The starting design is an antibody Fv modelled against thioredoxin-like protein 4A from Colletotrichum, and it sits on the target mainly through its heavy chain. Everything said here about structures and binding comes from computational prediction, with nothing measured.

Target sequence: MGSIVIPHLNSGWHVDQAILSEEERLVVIRFGRDADPSCMQQDEVLYRISERVKNFAVIYVCDIDQVPDFNQMYELYDPCTIMFFFRNKHMMVDFGTGNNNKVRRRHNPS

Starting design: VH: QVQLVESGGGVVQPGRSLRLSCAASGFKIKKSLIHWVRQAPGKGLEWVALISGLWDRKYYADSVKGRFTISRDNSKNTVYLQVNTLRAEDTALYYCARFKFTKPDTPIPGGFYWGQGTLVTVSS VL: QSVLTQPPSVSAAPGQMVTISCSGSSSNSGNQAFSWYQHLPGTAPKLLIYDNNKRPSGIPDRFSGSKSGTSVTLGITGLQTGDEADYYCGTDGNKDQPYVFGGGTKLTVL

Predicted starting complex, target first:
């Protein structure tokens, strides 16, 4: 299963570290639950592409129950949400539908 | 060249306060996680506190919760540890530390690079 | 504060090999990334191993790390008297204690 092999971010500070550590690569984080069927489907796609894109992106998963820190902030109410961060900011990406995928460049506070 | 320099330690009586500083150079603290770690005489390393450059997430060891406050000043590229209501068991060498980043900027979790430390001695 | 279990001391003669174990709770599964630190008296701790088995630049290959489940091992071959130090393992903790160190192992080179 892709969910088993993709690196997990186990706390709010692990998420912060992952985002802050990348200056030139896209940080991709799947928020949800490993056992959710839609997360499992997304994680298989993420896993298949992970080696091909490793020079451009790094991919993580994060459990929204174990790490609730972002749920209200990013409105993580869907069972599976994929977010994209670049240079410490989440990115807004239009996939031609204007919905479902949350990408924002994260503005640093202070 | 990445460098961390701690300061602000000294000898104080129990119940008093100090402000420790961790001045960073060669990187931006707003893009980093900065930890404080201490070592009491004859004891091992003890994690104390963490501040994230993102959203000022702050974490404290149980032994210091409610007494210590971590903060930062991005304009001075400096992290602070306010150590209040000091006790004898807080006597220690206090280090600030940063997680390692590999070149070319690939993150590697779980590793620290350390400053030289600042000594806090709590005695009556 | 949680502490990873290490033997309090180990010893061996110059030129020999020693291993130092480090173990803890398995609550975070096999995804834990362990580090090892050398602490010589009067100096700052020095990172020897990160990500279980990787060496930073400047660390000789006679220092090695390995991981099996929730247990990790630091290996030091070709012991030198200058290796006499305290050795600590460390890893990411949980949301309430983001980092945890082992209790430390004193290495004596006889």
């Amino acid at each position: 299963m892709g969910s088993i092999v993709i690196p997990h971010l186990n706390s709010g500070w692990h998420v912060d570290q992952a985002i802050l550590s990348e200056e030139e690569r896209l940080v991709v984080i799947r928020f949800g639950r490993d056992a959710d069927p839609s997360c499992m489907q997304q994680d298989e796609v993420l896993y298949r592409i992970s080696e091909r894109v490793k020079n451009f992106a790094v991919i993580y998963v994060c459990d929204i129950d174990q790490v609730p820190d972002f749920n209200q902030m990013y409105e993580l109410y869907d069972p599976c949400t994929i977010m994209f961060f670049f240079r410490n900011k989440h990115m807004m990406v239009d996939f031609g539908t204007g919905n479902n995928n949350k990408v924002r460049r994260r503005h640093n506070p202070s | 060249q990445v460098q961390l320099v701690e300061s602000g330690g000294g000898v104080v009586q129990p119940g008093r306060s100090l402000r420790l500083s961790c001045a960073a150079s060669g990187f931006k603290i707003k893009k980093s996680l900065i930890h404080w770690v201490r070592q009491a005489p004859g004891k091992g390393l003890e994690w104390v506190a963490l501040i994230s450059g993102l959203w000022d997430r702050k974490y404290y060891a149980d032994s210091v919760k409610g007494r210590f406050t971590i903060s930062r000043d991005n304009s001075k590229n400096t992290v602070y540890l306010q150590v209040n209501t000091l006790r004898a068991e807080d006597t220690a060498l206090y280090y600030c530390a940063r997680f390692k980043f590999t070149k070319p900027d690939t993150p590697i979790p779980g590793g620290f690079y350390w400053g030289q430390g600042t000594l806090v001695t709590v005695s009556s | 504060q949680s502490v990873l279990t290490q033997p309090p001391s180990v010893s061996a003669a110059p030129g020999q090999m020693v291993t130092i174990s480090c173990s803890g709770s398995s609550s975070n599964s096999g995804n834990q990334a362990f580090s090892w630190y050398q602490h010589l008296p009067g100096t700052a701790p020095k990172l020897l191993i990160y990500d279980n088995n990787k060496r930073p630049s400047g660390i000789p290959d006679r220092f090695s790390g390995s991981k099996s489940g929730t247990s990790v091992t630091l290996g030091i071959t070709g012991l030198q008297t200058g290796d006499e130090a305290d050795y600590y393992c460390g890893t990411d903790g949980n949301k309430d204690q983001p980092y945890v160190f082992g209790g430390g192992t004193k290495l004596t080179v006889l």

Residues are numbered sequentially along each chain. Binder residues are marked heavy or light, and unmarked ones belong to the target.

The site centres on a target helix carrying Trp13, Asp16 and Gln17. Heavy Leu33, Leu50, Tyr59 and Phe99 surround Trp13, along with light Asp92 and Pro98. Asp16 takes a hydrogen bond from heavy Ser52 and a salt bridge from heavy Arg57, which also pairs with Asp69. Heavy Leu54 lies against Ile19 and Leu20, while heavy Trp55 covers Phe70, Met73 and Tyr74.

If heavy S52Y, F99I and T106A are made together, the binder is predicted to bind worse. The mutant finds no reliable pose, so there are no new contacts to read. Heavy Ser52 starts out against Asp16, where tyrosine may be too large, and isoleucine removes a ring that rests on Trp13 and Gln17. Heavy Thr106 has no steady contact to lose. The blame cannot be assigned to any one substitution.

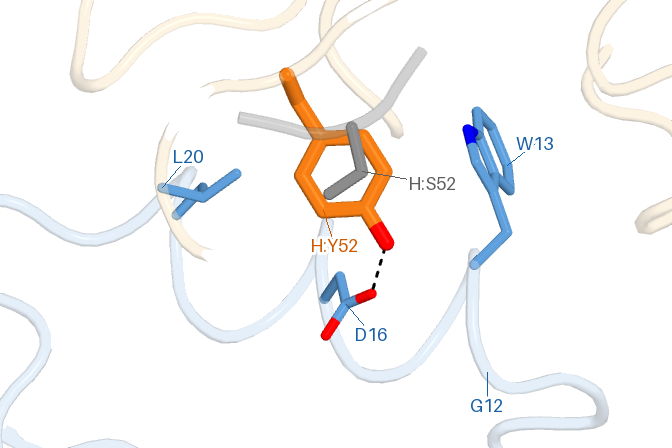
Heavy S52Y near Gly12, Trp13, Asp16 and Leu20, with the old side chain gray, the new one orange and target residues blue. These views use one predicted model apiece and draw its polar contacts as dashes; only those that persist from model to model count as bonds in the text.

The heavy K100I mutant, modelled with the target, appears to be a stronger binder. Neither side chain at this CDR-H3 position steadily touches the target, so the effect is probably indirect. The backbones of heavy Gly53 and Leu54 now hydrogen-bond to Asp16, and heavy Lys31 reaches Leu20. Heavy Arg57 gives up its salt bridge to Asp16, and light Asp92 leaves Trp13. This becomes the working design.

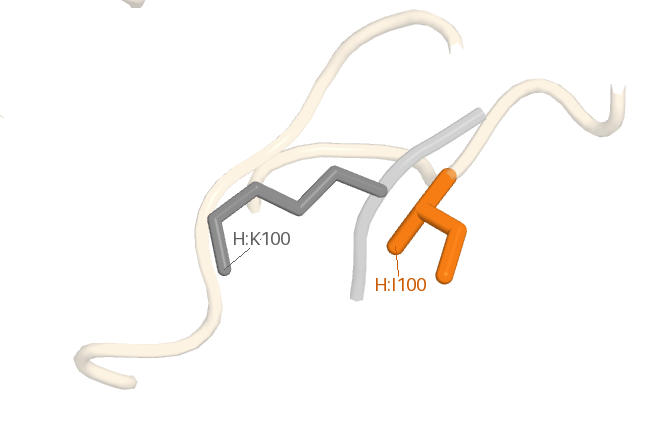
Heavy K100I, with the old binder laid onto the new pose and no target residue close enough to draw.

Given light D92E, the binder will likely bind no differently. The longer acid in CDR-L3 keeps the hydrogen bond to His14 but stops packing against it. Light Lys95 gains contact with Trp13, while heavy Phe101 loses Ala18. Either acid seems adequate, and aspartate stays.

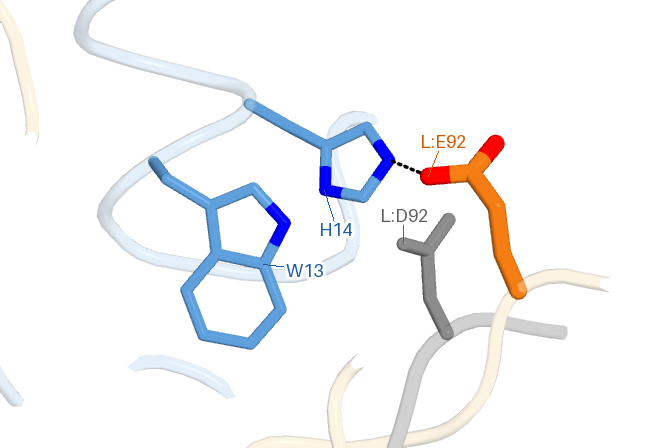
Light D92E beside Trp13 and His14.

With heavy L33F, the predicted interaction suffers. The leucine in CDR-H1 rests on Trp13 and Gln17, whereas the phenylalanine mutant has no dependable pose. A larger, stiffer side chain may be hard to fit among these particular neighbours. The substitution is set aside.

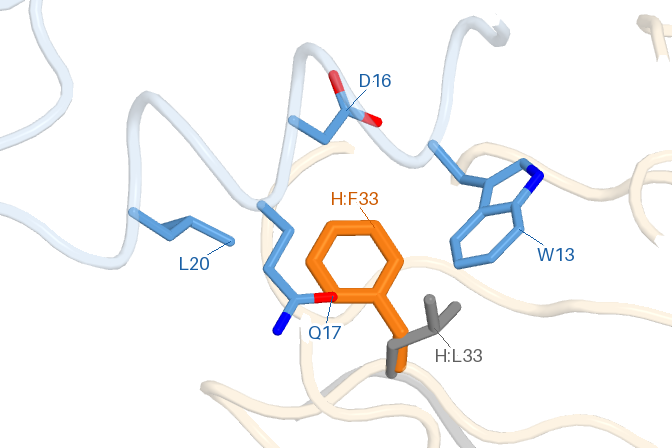
Heavy L33F near Trp13, Asp16, Gln17 and Leu20.

Heavy L33F combined with heavy S52T and light N94S is predicted to be highly beneficial. The pose shifts, and heavy Phe33 lies along Asp16, Gln17 and Leu20. Heavy Thr52 keeps the hydrogen bond to Asp16 and adds packing on Trp13. Light Ser94 makes a backbone hydrogen bond to Trp13, which the asparagine only grazed. Heavy Tyr59 bonds to the Trp13 backbone in place of Asp69, and heavy Leu50 draws back from Trp13.

Since L33F alone is unfavorable, its effect evidently depends on context. Threonine's extra methyl may take over the Trp13 packing that heavy position 33 gives up, though this mutant cannot separate the contributions. All three substitutions enter the working design.

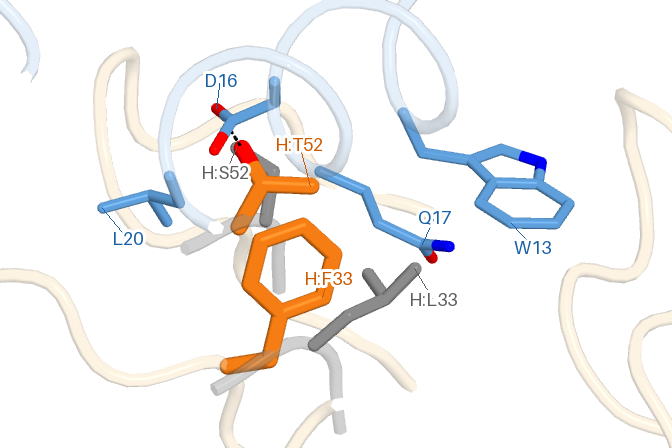
Heavy L33F and S52T with Trp13, Asp16, Gln17 and Leu20.

Following light N28Y, the complex shows essentially unchanged predicted binding. Neither residue at this CDR-L1 position holds a contact with the target, so the ring presumably has nothing to work on. It is not kept.

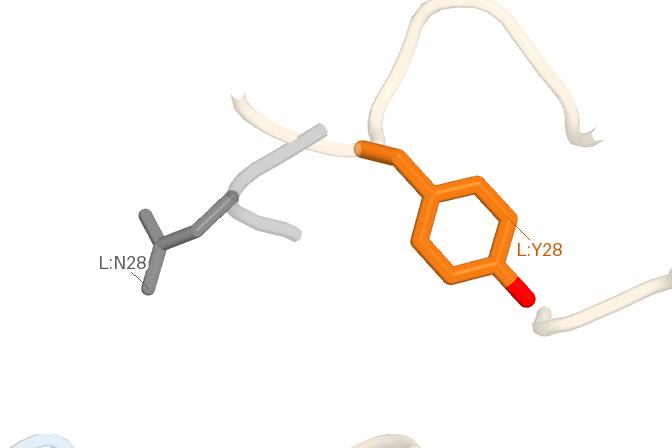
Light N28Y, with the old binder superposed on the new pose and no target residue near enough to show.

If heavy K30R is made, the binder should bind about equally well. The lysine in CDR-H1 merely brushes Ser110, and the arginine finds no lasting partner. Heavy Asp105 comes close to the like-charged Glu24, at no evident net cost. Lysine remains.

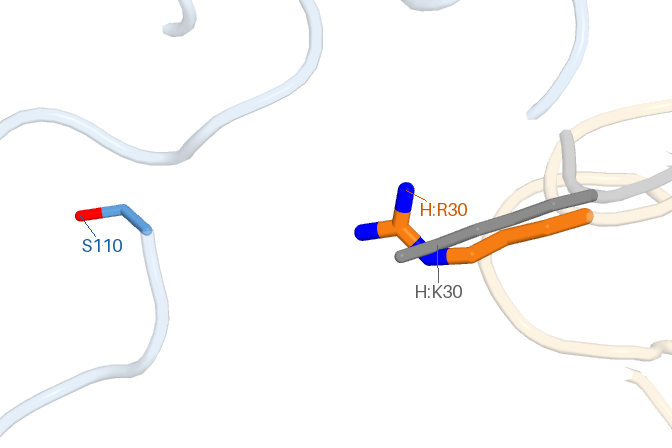
Heavy K30R near Ser110.

The heavy F101Y mutant looks like a weaker binder in the model. Both rings pack on Gln17 from CDR-H3, and the added hydroxyl gains no hydrogen bond. Heavy Leu54 loses its contact with Leu20, which may matter, but the contacts at the substituted position do not explain the drop. Phenylalanine stays.

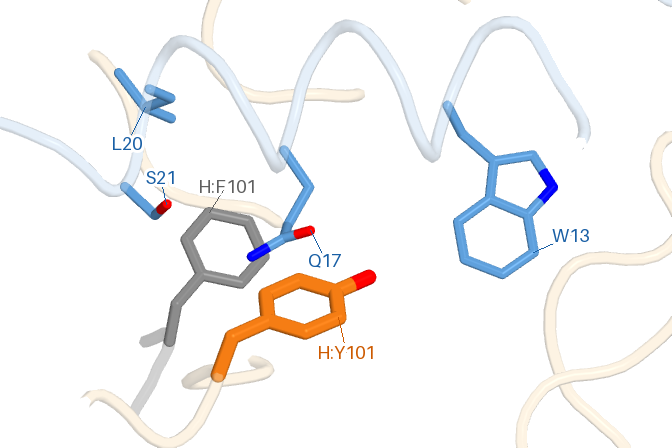
Heavy F101Y among Trp13, Gln17, Leu20 and Ser21.

With heavy L50Y, the binder will likely bind far worse. The leucine in CDR-H2 hardly reaches Trp13, while tyrosine packs on it and hydrogen-bonds to Asp16. The pose shifts, bringing heavy His35 and Phe99 onto Trp13 and heavy Arg57 back to Asp16. However, heavy Thr52 loses its Trp13 packing, and both it and heavy Gly53 lose their hydrogen bonds to Asp16. The tyrosine seems to win its contacts by displacing a better arrangement, and it is dropped.

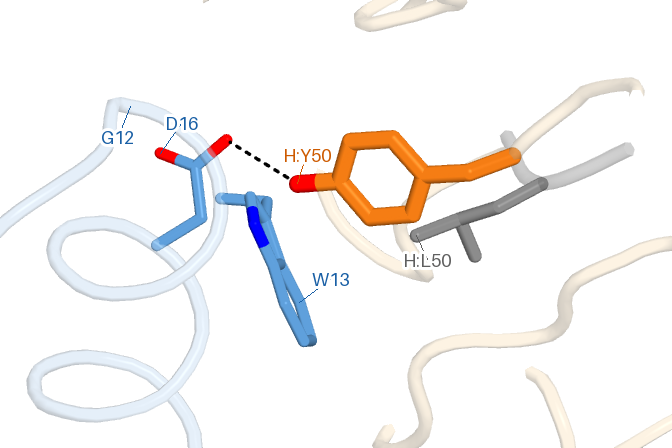
Heavy L50Y with Gly12, Trp13 and Asp16.

With heavy W55F, the modelled interaction benefits. Phenylalanine preserves the backbone hydrogen bond to Asp16 and the packing on Asp16, Ile19, Phe70, Met73 and Tyr74, giving up only Val15. No contact is gained, so the reason is uncertain, but the smaller ring may sit more easily in this largely hydrophobic patch. The mutant becomes the working design.

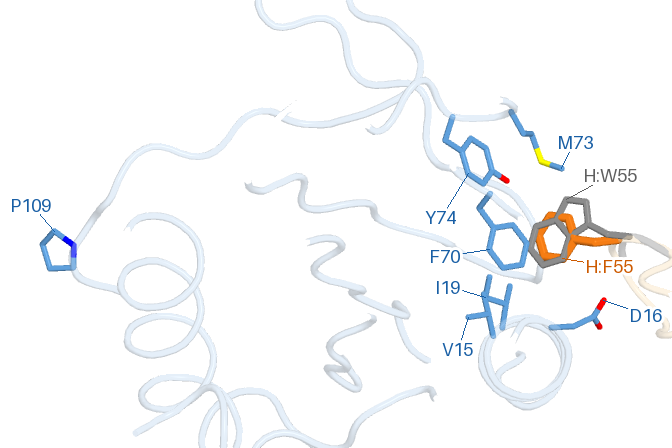
Heavy W55F with Val15, Asp16, Ile19, Phe70, Met73, Tyr74 and Pro109.

For predicted binding, heavy G53Y is severely detrimental. The glycine bonds to Asp16 through its backbone, and the tyrosine mutant settles into no reliable pose. The CDR-H2 loop probably needs glycine's small size or backbone freedom to approach the helix so closely. Glycine is retained.

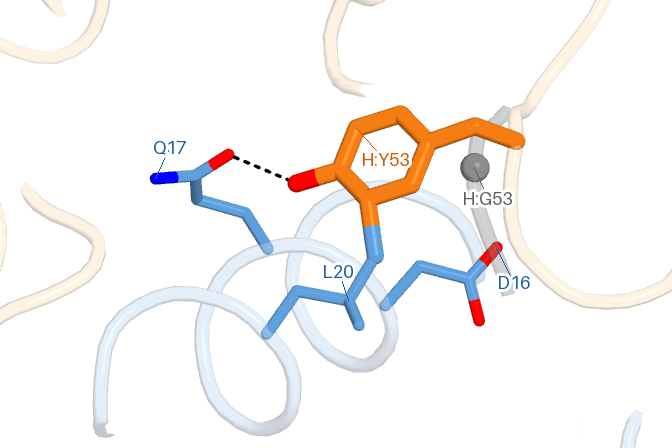
Heavy G53Y near Asp16, Gln17 and Leu20.

Following heavy T52S, F55W and F99P, the complex shows greatly impaired predicted binding. Heavy Ser52 still bonds to Asp16 but no longer packs on Trp13, and heavy Trp55 touches only Met73. In the shifted pose, the backbone bonds from heavy positions 53 to 55 to Asp16 are gone, and heavy Arg57 again pairs with that acid. Heavy position 99 has no steady contact before or after, though proline could reshape CDR-H3. Two substitutions undo earlier changes, but none is isolated here, and none is kept.

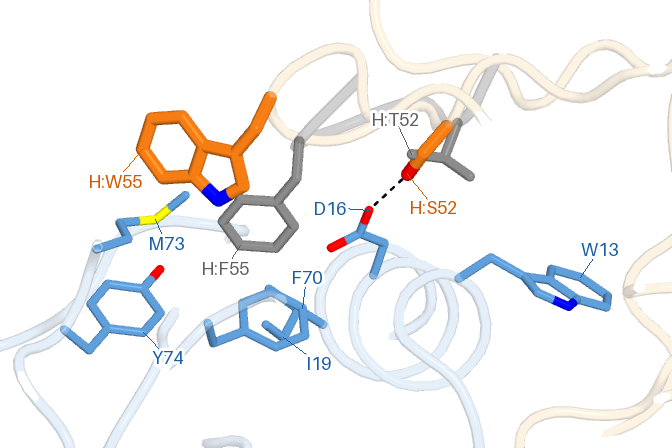
Heavy F55W and T52S with Trp13, Asp16, Ile19, Phe70, Met73 and Tyr74.

If heavy F101Y is made now, with heavy Phe55 in place, the binder is expected to bind about equally well. Either ring again packs on Gln17, and this time no contact is lost elsewhere. The earlier penalty therefore seems to depend on the background. The hydroxyl helps in neither case, so phenylalanine remains.

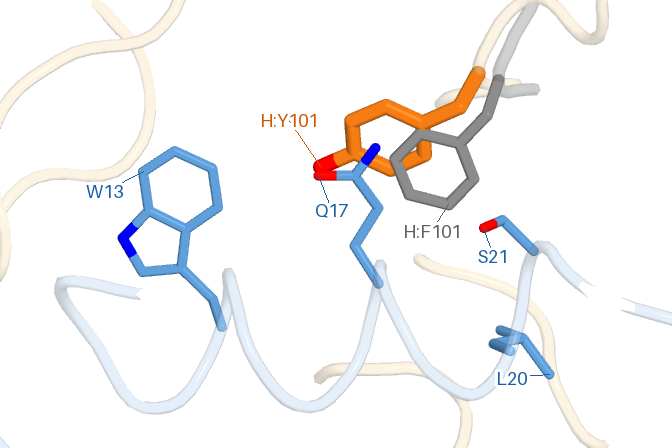
Heavy F101Y in the heavy Phe55 background, near Trp13, Gln17, Leu20 and Ser21.

The light S94N mutant is, as modelled, no different as a binder. Asparagine makes the same backbone hydrogen bond to Trp13, although light Lys95 loses its own. This reversion suggests that the earlier triple mutant owes its gain mainly to the heavy-chain pair. Serine stays.

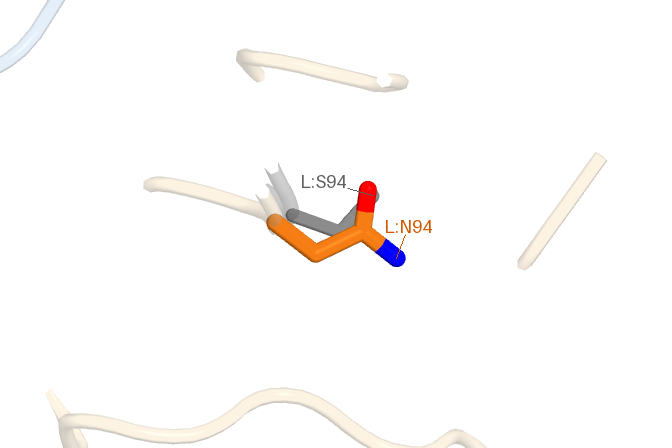
Light S94N, with no target residue close enough to draw.

The best design overall carries heavy L33F, S52T, W55F and K100I with light N94S. It has a confidently modelled interface and is predicted to bind far better than the starting design.

Final design: VH: QVQLVESGGGVVQPGRSLRLSCAASGFKIKKSFIHWVRQAPGKGLEWVALITGLFDRKYYADSVKGRFTISRDNSKNTVYLQVNTLRAEDTALYYCARFIFTKPDTPIPGGFYWGQGTLVTVSS VL: QSVLTQPPSVSAAPGQMVTISCSGSSSNSGNQAFSWYQHLPGTAPKLLIYDNNKRPSGIPDRFSGSKSGTSVTLGITGLQTGDEADYYCGTDGSKDQPYVFGGGTKLTVL

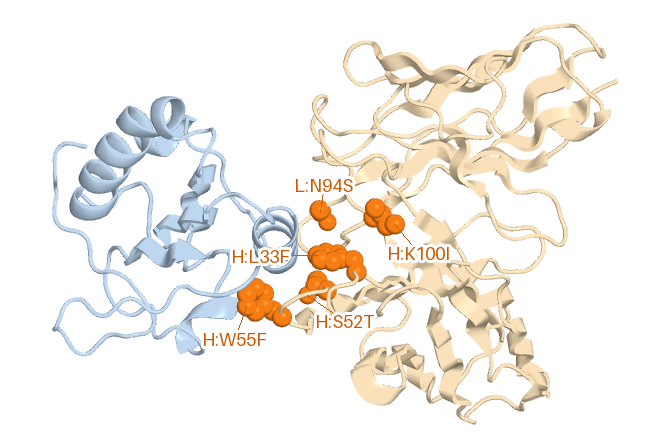
The whole final complex, with the target pale blue, the binder pale orange and side chains that differ from the start as orange spheres.

For this target, the predictions favor a CDR-H2 loop fitted closely around Asp16. That means a small hydroxyl-bearing residue at heavy 52, glycine at heavy 53, and backbone hydrogen bonds from heavy 53 to 55, leaving heavy Arg57 to pair with Asp69. They prefer phenylalanine to tryptophan at heavy 55, against Ile19, Phe70, Met73 and Tyr74. Phenylalanine at heavy 33 suits Gln17 and Leu20 when accompanied by heavy Thr52. Trp13 is held by that threonine, heavy Tyr59 and light CDR-L3, while heavy Phe101 covers Gln17. Isoleucine is favored over lysine at heavy 100 despite making no steady contact.

The models offer little reward for the substitutions tried at heavy 30 and 101 or light 28 and 92. They argue against tyrosine at heavy 50 or 53, and probably at 52, and against new contacts that cost the loop its hold on Asp16.